A nanobody against an ester cyclase, read one trial at a time

Our target is an ester cyclase, or possibly one domain of it, and our binder is a nanobody of 120 residues. Everything here is computed: the structures are models, and every change in binding is a prediction, not a measurement.

The target sequence is: MNEPSQATATASMYKQYIACLNARAWNELSEFVAADVIHNGRPLGVDGYRAMLEENFRDIPDLHFNADLVVANESHVASRLRFDCTPVQEFLGVPVNGRRVVFHEHAFYTLREGKIAEVFSLIDKTAVEAQVRP

The starting nanobody is: QVQLQESGGGLVQPGGSLRLSCAASGSFSRILLMGWYRQAPGKQREQVATITSRGYIYYADSVKGRFTISRDNAKNTVYLQMNSLKPEDTAVYYCNAMPDIDDDYMEDSWGQGTQVTVSS

Let's look at how the starting design sits. It is modelled mainly against target helices, with nearby strands and loops at the edge. From CDR1, binder Leu32 rests on target Lys15 and Gln16, and Leu33 on Asn22 and Ala23. From CDR2, Arg54 forms a salt bridge with target Glu31, while Tyr56 and Tyr58 gather around Arg24. Framework Gln47 hydrogen-bonds to Arg24 and to the backbone of Asn22. From CDR3, Met98 covers Lys15, Ile18 and Ala19, Asp100 hydrogen-bonds to Ser12, and Asp108 reaches His64. This is our first running best.

Trial 1 is Y56F, in CDR2. If I had to sum up Y56F in a word, it'd be neutral, as predicted, so the running best stays. The old tyrosine hydrogen-bonds to the backbone of target Arg24 and lies against Ala25, Asn27 and Glu28. Phenylalanine's own placement is uncertain. It keeps the ring but drops the hydroxyl, so perhaps that hydroxyl contributes little.

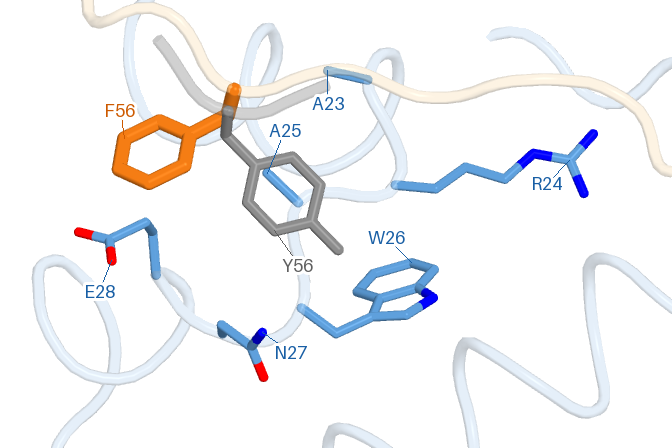
Close-up of Y56F, with the old side chain gray, the new one orange, and target residues including Arg24, Asn27 and Glu28 blue. Throughout, dashed lines are the polar contacts of just the one model drawn; only those that persist from model to model count as bonds in the text.

Trial 2 is L33E/M98L/Y105E/D108H, one mutation in CDR1 and three in CDR3. Under this set, the interface with the target is predicted to become weaker, and we don't carry it forward. Leu33 and Met98 had covered nonpolar parts of the target helices, Asp108 had bonded to His64, and Tyr105 had only grazed the target. None of the replacements has a position we can trust. One plausible problem is Glu33, which brings a charge to a spot beside target Ala23, but the four mutations can't be separated.

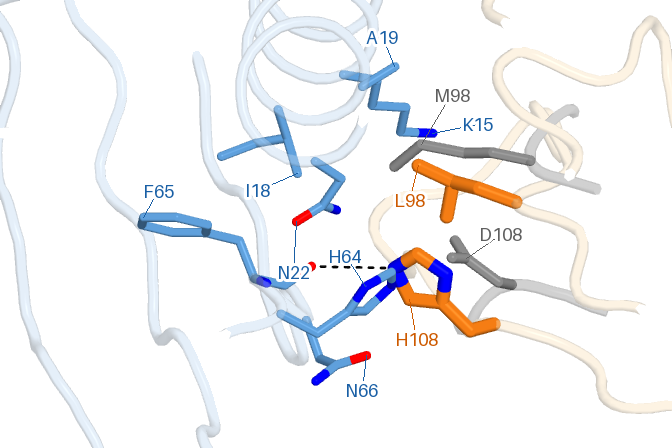
Close-up of D108H and M98L, with target residues including Ala19, Asn22 and His64.

Trial 3 is D100Y, in CDR3. As far as binding the target goes, D100Y is predicted to be detrimental, and the running best stays. Asp100 had a hydrogen bond to target Ser12; the model can't place Tyr100 reliably. My inference is that a large ring is a poor stand-in for a small acid here.

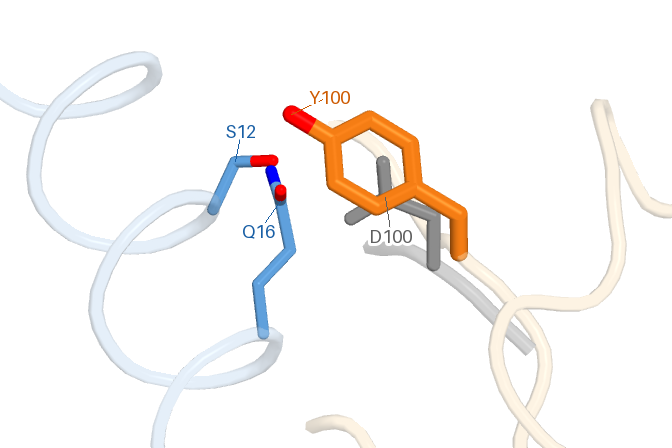
Close-up of D100Y, laid onto the earlier design's pose, with target residues Ser12 and Gln16.

Trial 4 is I101K/M106L, both in CDR3. If I had to sum up I101K/M106L in a word, it'd be worse, on the computed ranking, and neither mutation is kept. Both old side chains make only slight contact with target Lys15, and both new ones are poorly resolved. Lys101 would bring a positive charge towards another positive charge, which may hurt, though M106L could share the blame.

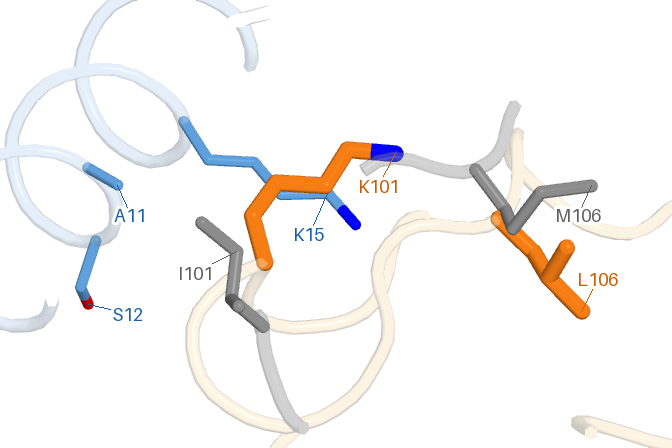
Close-up of I101K and M106L, laid onto the earlier design's pose, with target residues Ala11, Ser12 and Lys15.

Trial 5 is Y58K/D102S, from CDR2 and CDR3. Under Y58K/D102S, the interface is expected to become weaker, so the running best is unchanged. Tyr58 had stacked its bulk on target Arg24 and hydrogen-bonded to it, whereas Asp102 had no lasting contact. Neither new side chain is placed with confidence. Losing the aromatic ring over Arg24 is a reasonable suspect, but this pair doesn't prove it.

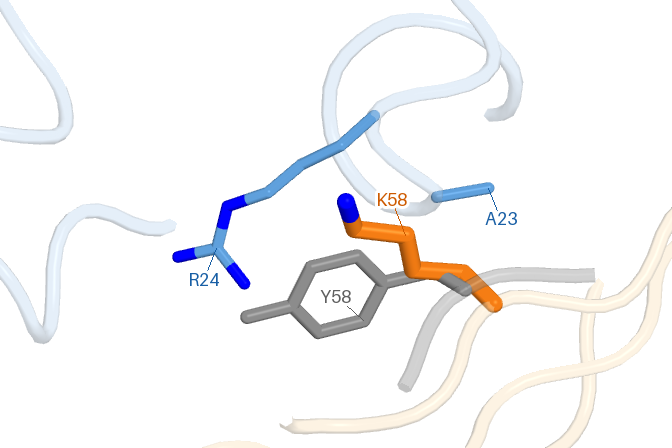
Close-up of Y58K, with target residues Ala23 and Arg24.

Trial 6 is Y58D, now on its own. As far as binding the target goes, Y58D is detrimental, by prediction, and it is dropped. On paper, an acid facing target Arg24 sounds attractive, since the charges are opposite. Yet the model gives Asp58 no dependable position, and the ring that covered Arg24 is gone. The ring may matter more here than a matching charge.

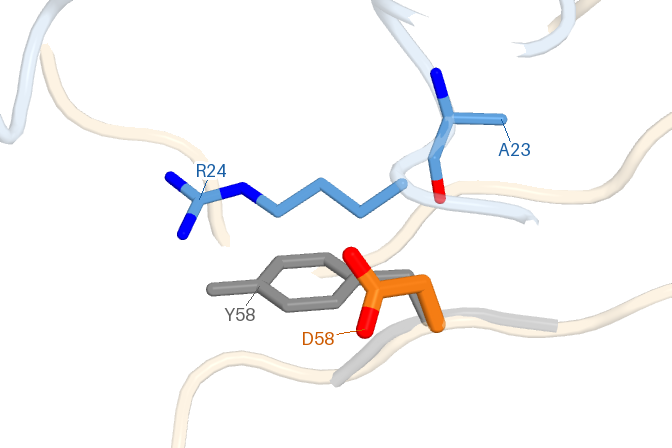
Close-up of Y58D, laid onto the earlier design's pose, with target residues Ala23 and Arg24.

Trial 7 is Y58E, the same idea with a longer acid. If I had to sum up Y58E in a word, it'd be worse, again as a prediction, and Tyr58 remains. Glutamate has more reach than aspartate, but its position is just as unclear. Once more the aromatic packing on target Arg24 is given up, and that is the simplest reading of the result.

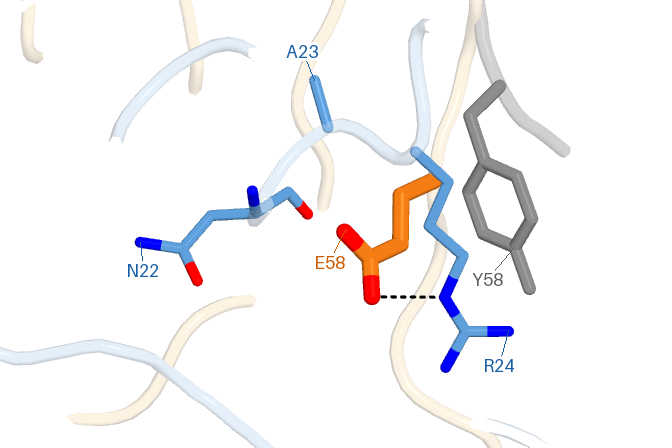
Close-up of Y58E, with target residues Asn22, Ala23 and Arg24.

Trial 8 is Y56S, back in CDR2. Under Y56S, the interface is predicted to become much stronger, and this mutation becomes part of the running best. Tyr56's contacts with target Arg24, Ala25 and Asn27 give way to hydrogen bonds from Ser56 to Asn27 and Glu28, plus packing on Glu28. Nearby, binder Thr50 now touches Ala23, and Thr52 bonds to Glu28. A small polar side chain may simply leave its neighbours more room.

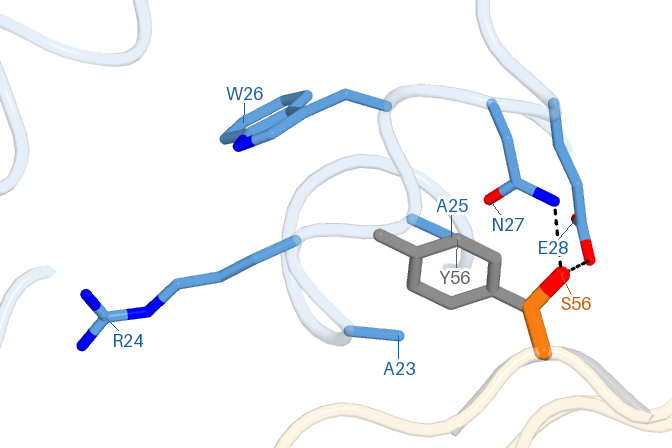
Close-up of Y56S, with target residues including Arg24, Asn27 and Glu28.

Trial 9 is L33V/T52N, tried on the Ser56 background. As far as binding the target goes, L33V/T52N is strongly detrimental, according to the prediction, and neither mutation is carried forward. Leu33 had packed on target Ala19, Asn22 and Ala23, and Thr52 had both bonded to and packed on Glu28. The replacements have no trustworthy contacts, so we can't yet say which one does the damage.

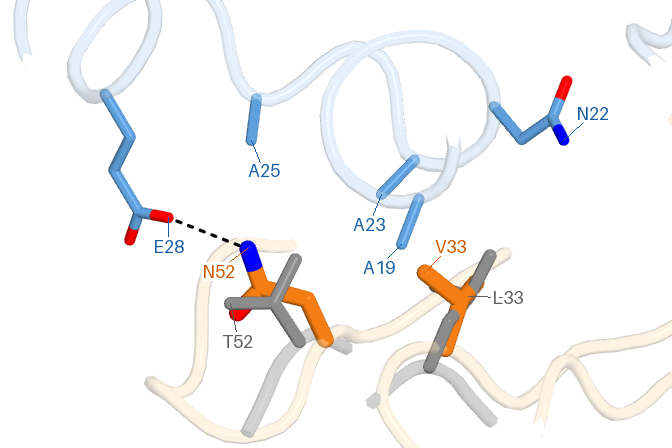
Close-up of L33V and T52N, with target residues including Ala19, Ala23 and Glu28.

Trial 10 is T50L/D100G/I101L/Y105M, one in CDR2 and three in CDR3. If I had to sum up the set in a word, it'd be worse, and by a large predicted margin, so the running best holds. Thr50 had hydrogen-bonded to the backbone of target Ala23, and Asp100 to Ser12. Neither leucine nor glycine has a polar side chain to replace those bonds, a likely part of the loss. Ile101 had made slight contact with Lys15, and Tyr105 had bonded to it through its own backbone. None of the four new residues is confidently placed.

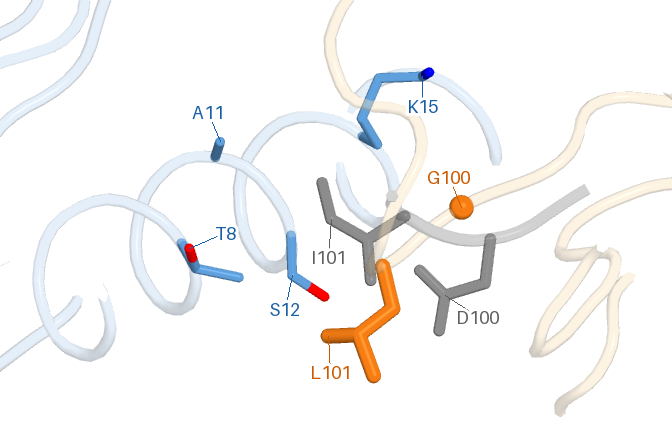
Close-up of I101L and D100G, with target residues including Ala11, Ser12 and Lys15.

Trial 11 is L33V alone. Under L33V, the interface is predicted to become much stronger, and Val33 joins Ser56 in the running best. Since the same mutation fared so badly alongside T52N, suspicion now falls on Asn52, at least in that pairing. Val33 still packs on target Ala19 and Ala23 but leaves Asn22, which Met98 now touches. Gln47 gains packing on Arg24, and Asp104 gains a backbone bond to Val70. Meanwhile Leu32 leaves Lys15, and Asp100 loses Ser12. Perhaps the shorter nonpolar side chain fits better against the alanines.

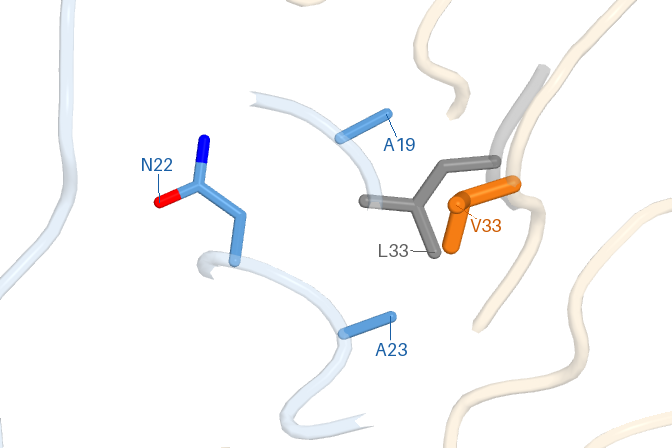
Close-up of L33V, with target residues Ala19, Asn22 and Ala23.

Trial 12 is D102P/D103E, side by side in CDR3. As far as binding the target goes, D102P/D103E is predicted to be beneficial, and both enter the running best. The direct contacts explain little: residue 102 touches nothing steadily before or after, and residue 103 keeps its backbone hydrogen bond to target Lys15. Asp100 does recover its bond to Ser12. Proline restricts the backbone, so a steadier loop is possible, but the two mutations aren't separated.

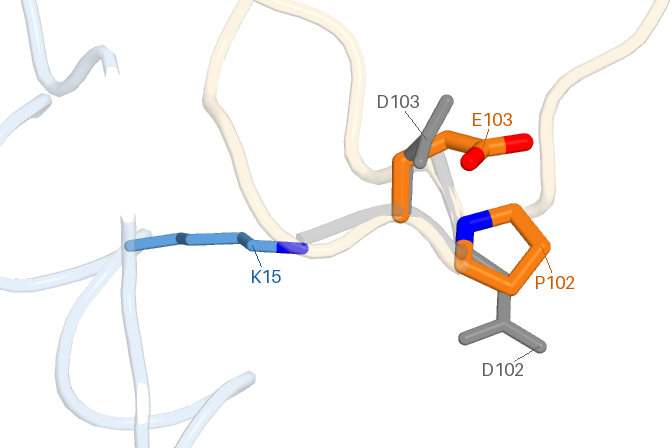
Close-up of D103E and D102P, with target residue Lys15.

Trial 13 is R30H/R54G/S56D/Y105D, spread over all three CDRs. If I had to sum up the set in a word, it'd be worse, far worse in the prediction, and nothing is kept. Arg30 had bonded to target Gln16, Arg54 had paired with Glu31 and packed on Glu28, Ser56 had bonded to Asn27 and Glu28, and Tyr105 had packed on Asp68. All four replacements are poorly defined. The set removes positive charge and adds negative charge near acidic target residues, a plausible cause that can't be pinned on one mutation.

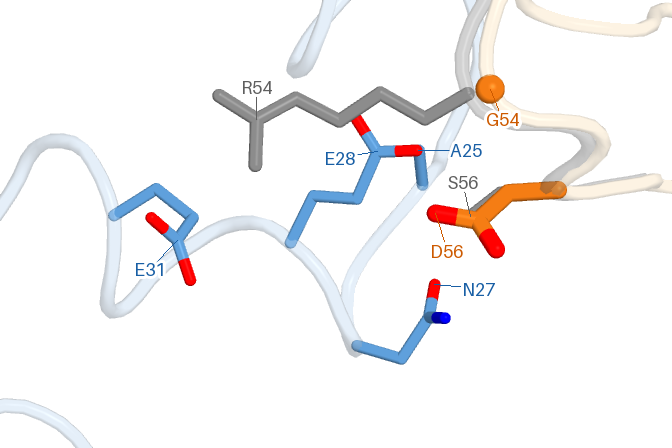
Close-up of S56D and R54G, laid onto the earlier design's pose, with target residues Ala25, Asn27, Glu28 and Glu31.

Trial 14 is V33E/M98S/D100T/Y105K. Under this set, the interface is expected to become much weaker, and the running best stays. Val33 and Met98 had packed on target Ala19, with Ala23 and Asn22 beside them; Asp100 had bonded to Ser12, and Tyr105 had packed on Asp68. No new side chain settles convincingly. Putting polar groups at 33 and 98, where nonpolar ones had packed, probably contributes, though the set doesn't isolate it.

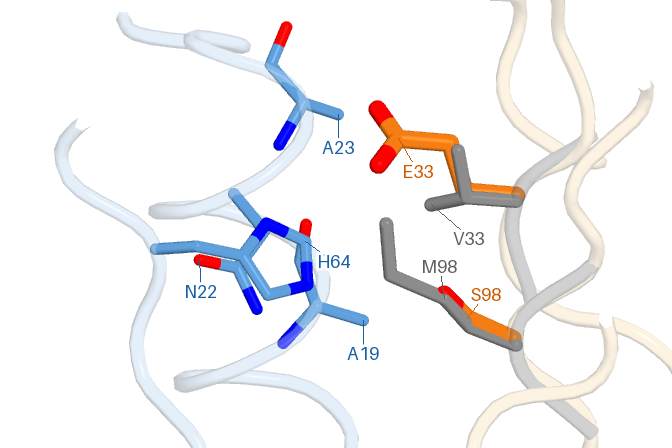
Close-up of M98S and V33E, laid onto the earlier design's pose, with target residues Ala19, Asn22, Ala23 and His64.

Trial 15 is R54K/D104M. As far as binding the target goes, R54K/D104M is neutral, by prediction, and the running best is left alone. Lys54 keeps the salt bridge with target Glu31 and the packing on Glu28, which may be why so little changes. Met104 swaps packing on Leu69 for Ala11 and keeps the backbone bond to Val70. Asp100 loses Ser12 again.

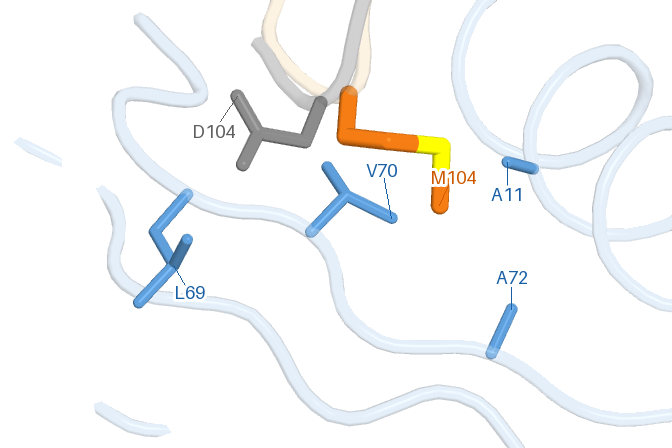
Close-up of D104M, with target residues Ala11, Leu69, Val70 and Ala72.

Trial 16 is R30D/T52D. If I had to sum up R30D/T52D in a word, it'd be worse, with a large predicted drop, and both are discarded. Asp30 loses Arg30's bond to target Gln16. Asp52 replaces a threonine that bonded to Glu28 and now sets one negative charge near another, a likely source of trouble. Ser56 also loses its bonds to Asn27 and Glu28, and Asp100 its bond to Ser12.

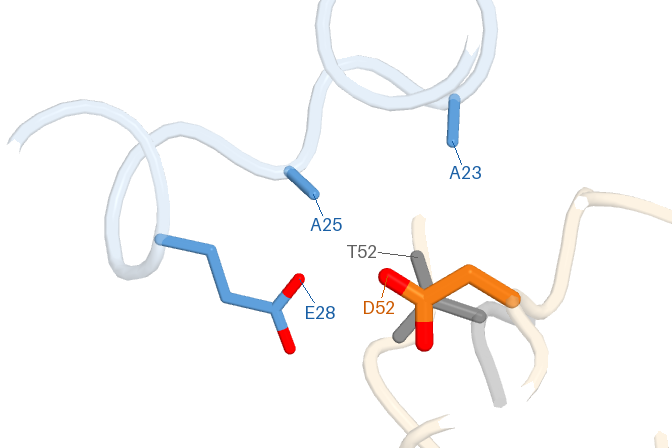
Close-up of T52D, with target residues Ala23, Ala25 and Glu28.

Trial 17 is M98L/P99A/I101V/E107D, all in CDR3. Under this set, the interface is predicted to become stronger, and all four mutations enter the running best. At the mutated positions, the contacts hold steady: Leu98 still packs on target Ala19 and Asn22, Val101 keeps its backbone bond to Lys15, and residues 99 and 107 touch nothing steadily. The gains are next door. Asp100 adds packing on Ser12 and a salt bridge with Lys15, and Trp110 packs on His64, while Asp104 leaves Leu69. The new charge pairing may help, but we can't say which mutation brings it about.

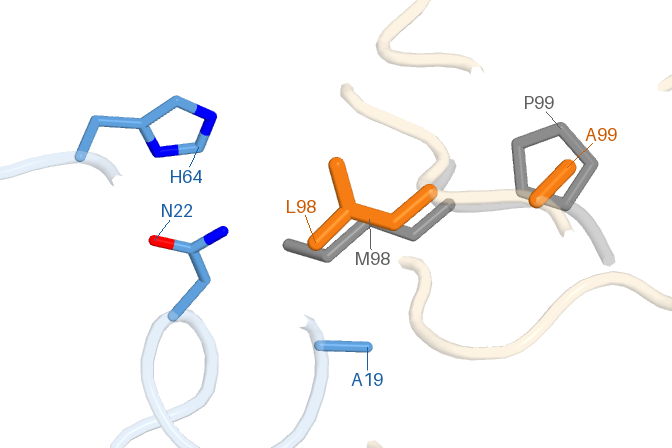
Close-up of M98L and P99A, with target residues Ala19, Asn22 and His64.

That last running best is the overall best, predicted to bind far better than the starting design. It carries L33V, Y56S, M98L, P99A, I101V, D102P, D103E and E107D.

The final nanobody is: QVQLQESGGGLVQPGGSLRLSCAASGSFSRILVMGWYRQAPGKQREQVATITSRGSIYYADSVKGRFTISRDNAKNTVYLQMNSLKPEDTAVYYCNALADVPEDYMDDSWGQGTQVTVSS

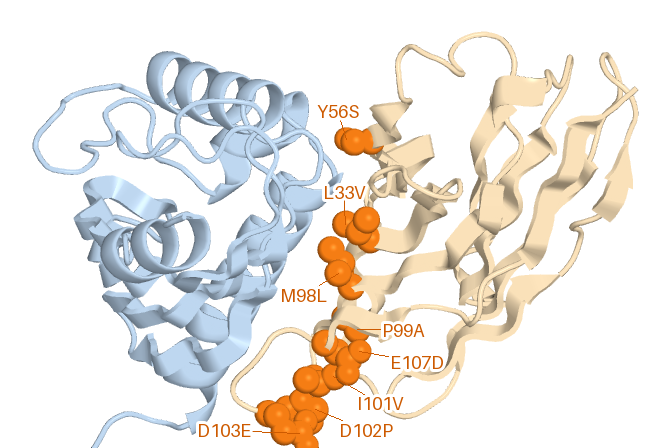
The whole final complex, with the target pale blue, the binder pale orange, and the side chains that differ from the start shown as orange spheres.

So what does this target want from a binder? The predictions favor a compact nonpolar side chain at 33, against target Ala19 and Ala23. Valine is the clear choice there, and glutamate appears only in sets that lose. At 98, a nonpolar residue looks sensible, but leucine turns up in both a weaker set and a stronger one, so its own value is open.

In CDR2, the predictions favor small and polar at 56, near target Asn27 and Glu28, and threonine at 50 and 52. Keep Tyr58 over Arg24: lysine, aspartate and glutamate all fare worse, the two acids on their own. Keep a positive charge at 54, facing Glu28 and Glu31, and avoid adding acids around 52 and 56, with the caution that those acids were tried only in company.

In CDR3, aspartate is the best supported choice at 100, near target Ser12 and Lys15. Its bond to Ser12 comes and goes without deciding the ranking, so don't lean on that bond alone. At 101, avoid lysine near Lys15, and treat valine as promising but not isolated. Tyr105 is best left alone, since every set that replaces it loses. Finally, the gains with mutations at 102 and 103, and later at 99 and 107, are a reminder that loop residues with little or no direct side-chain contact may still matter, for reasons the contacts don't show.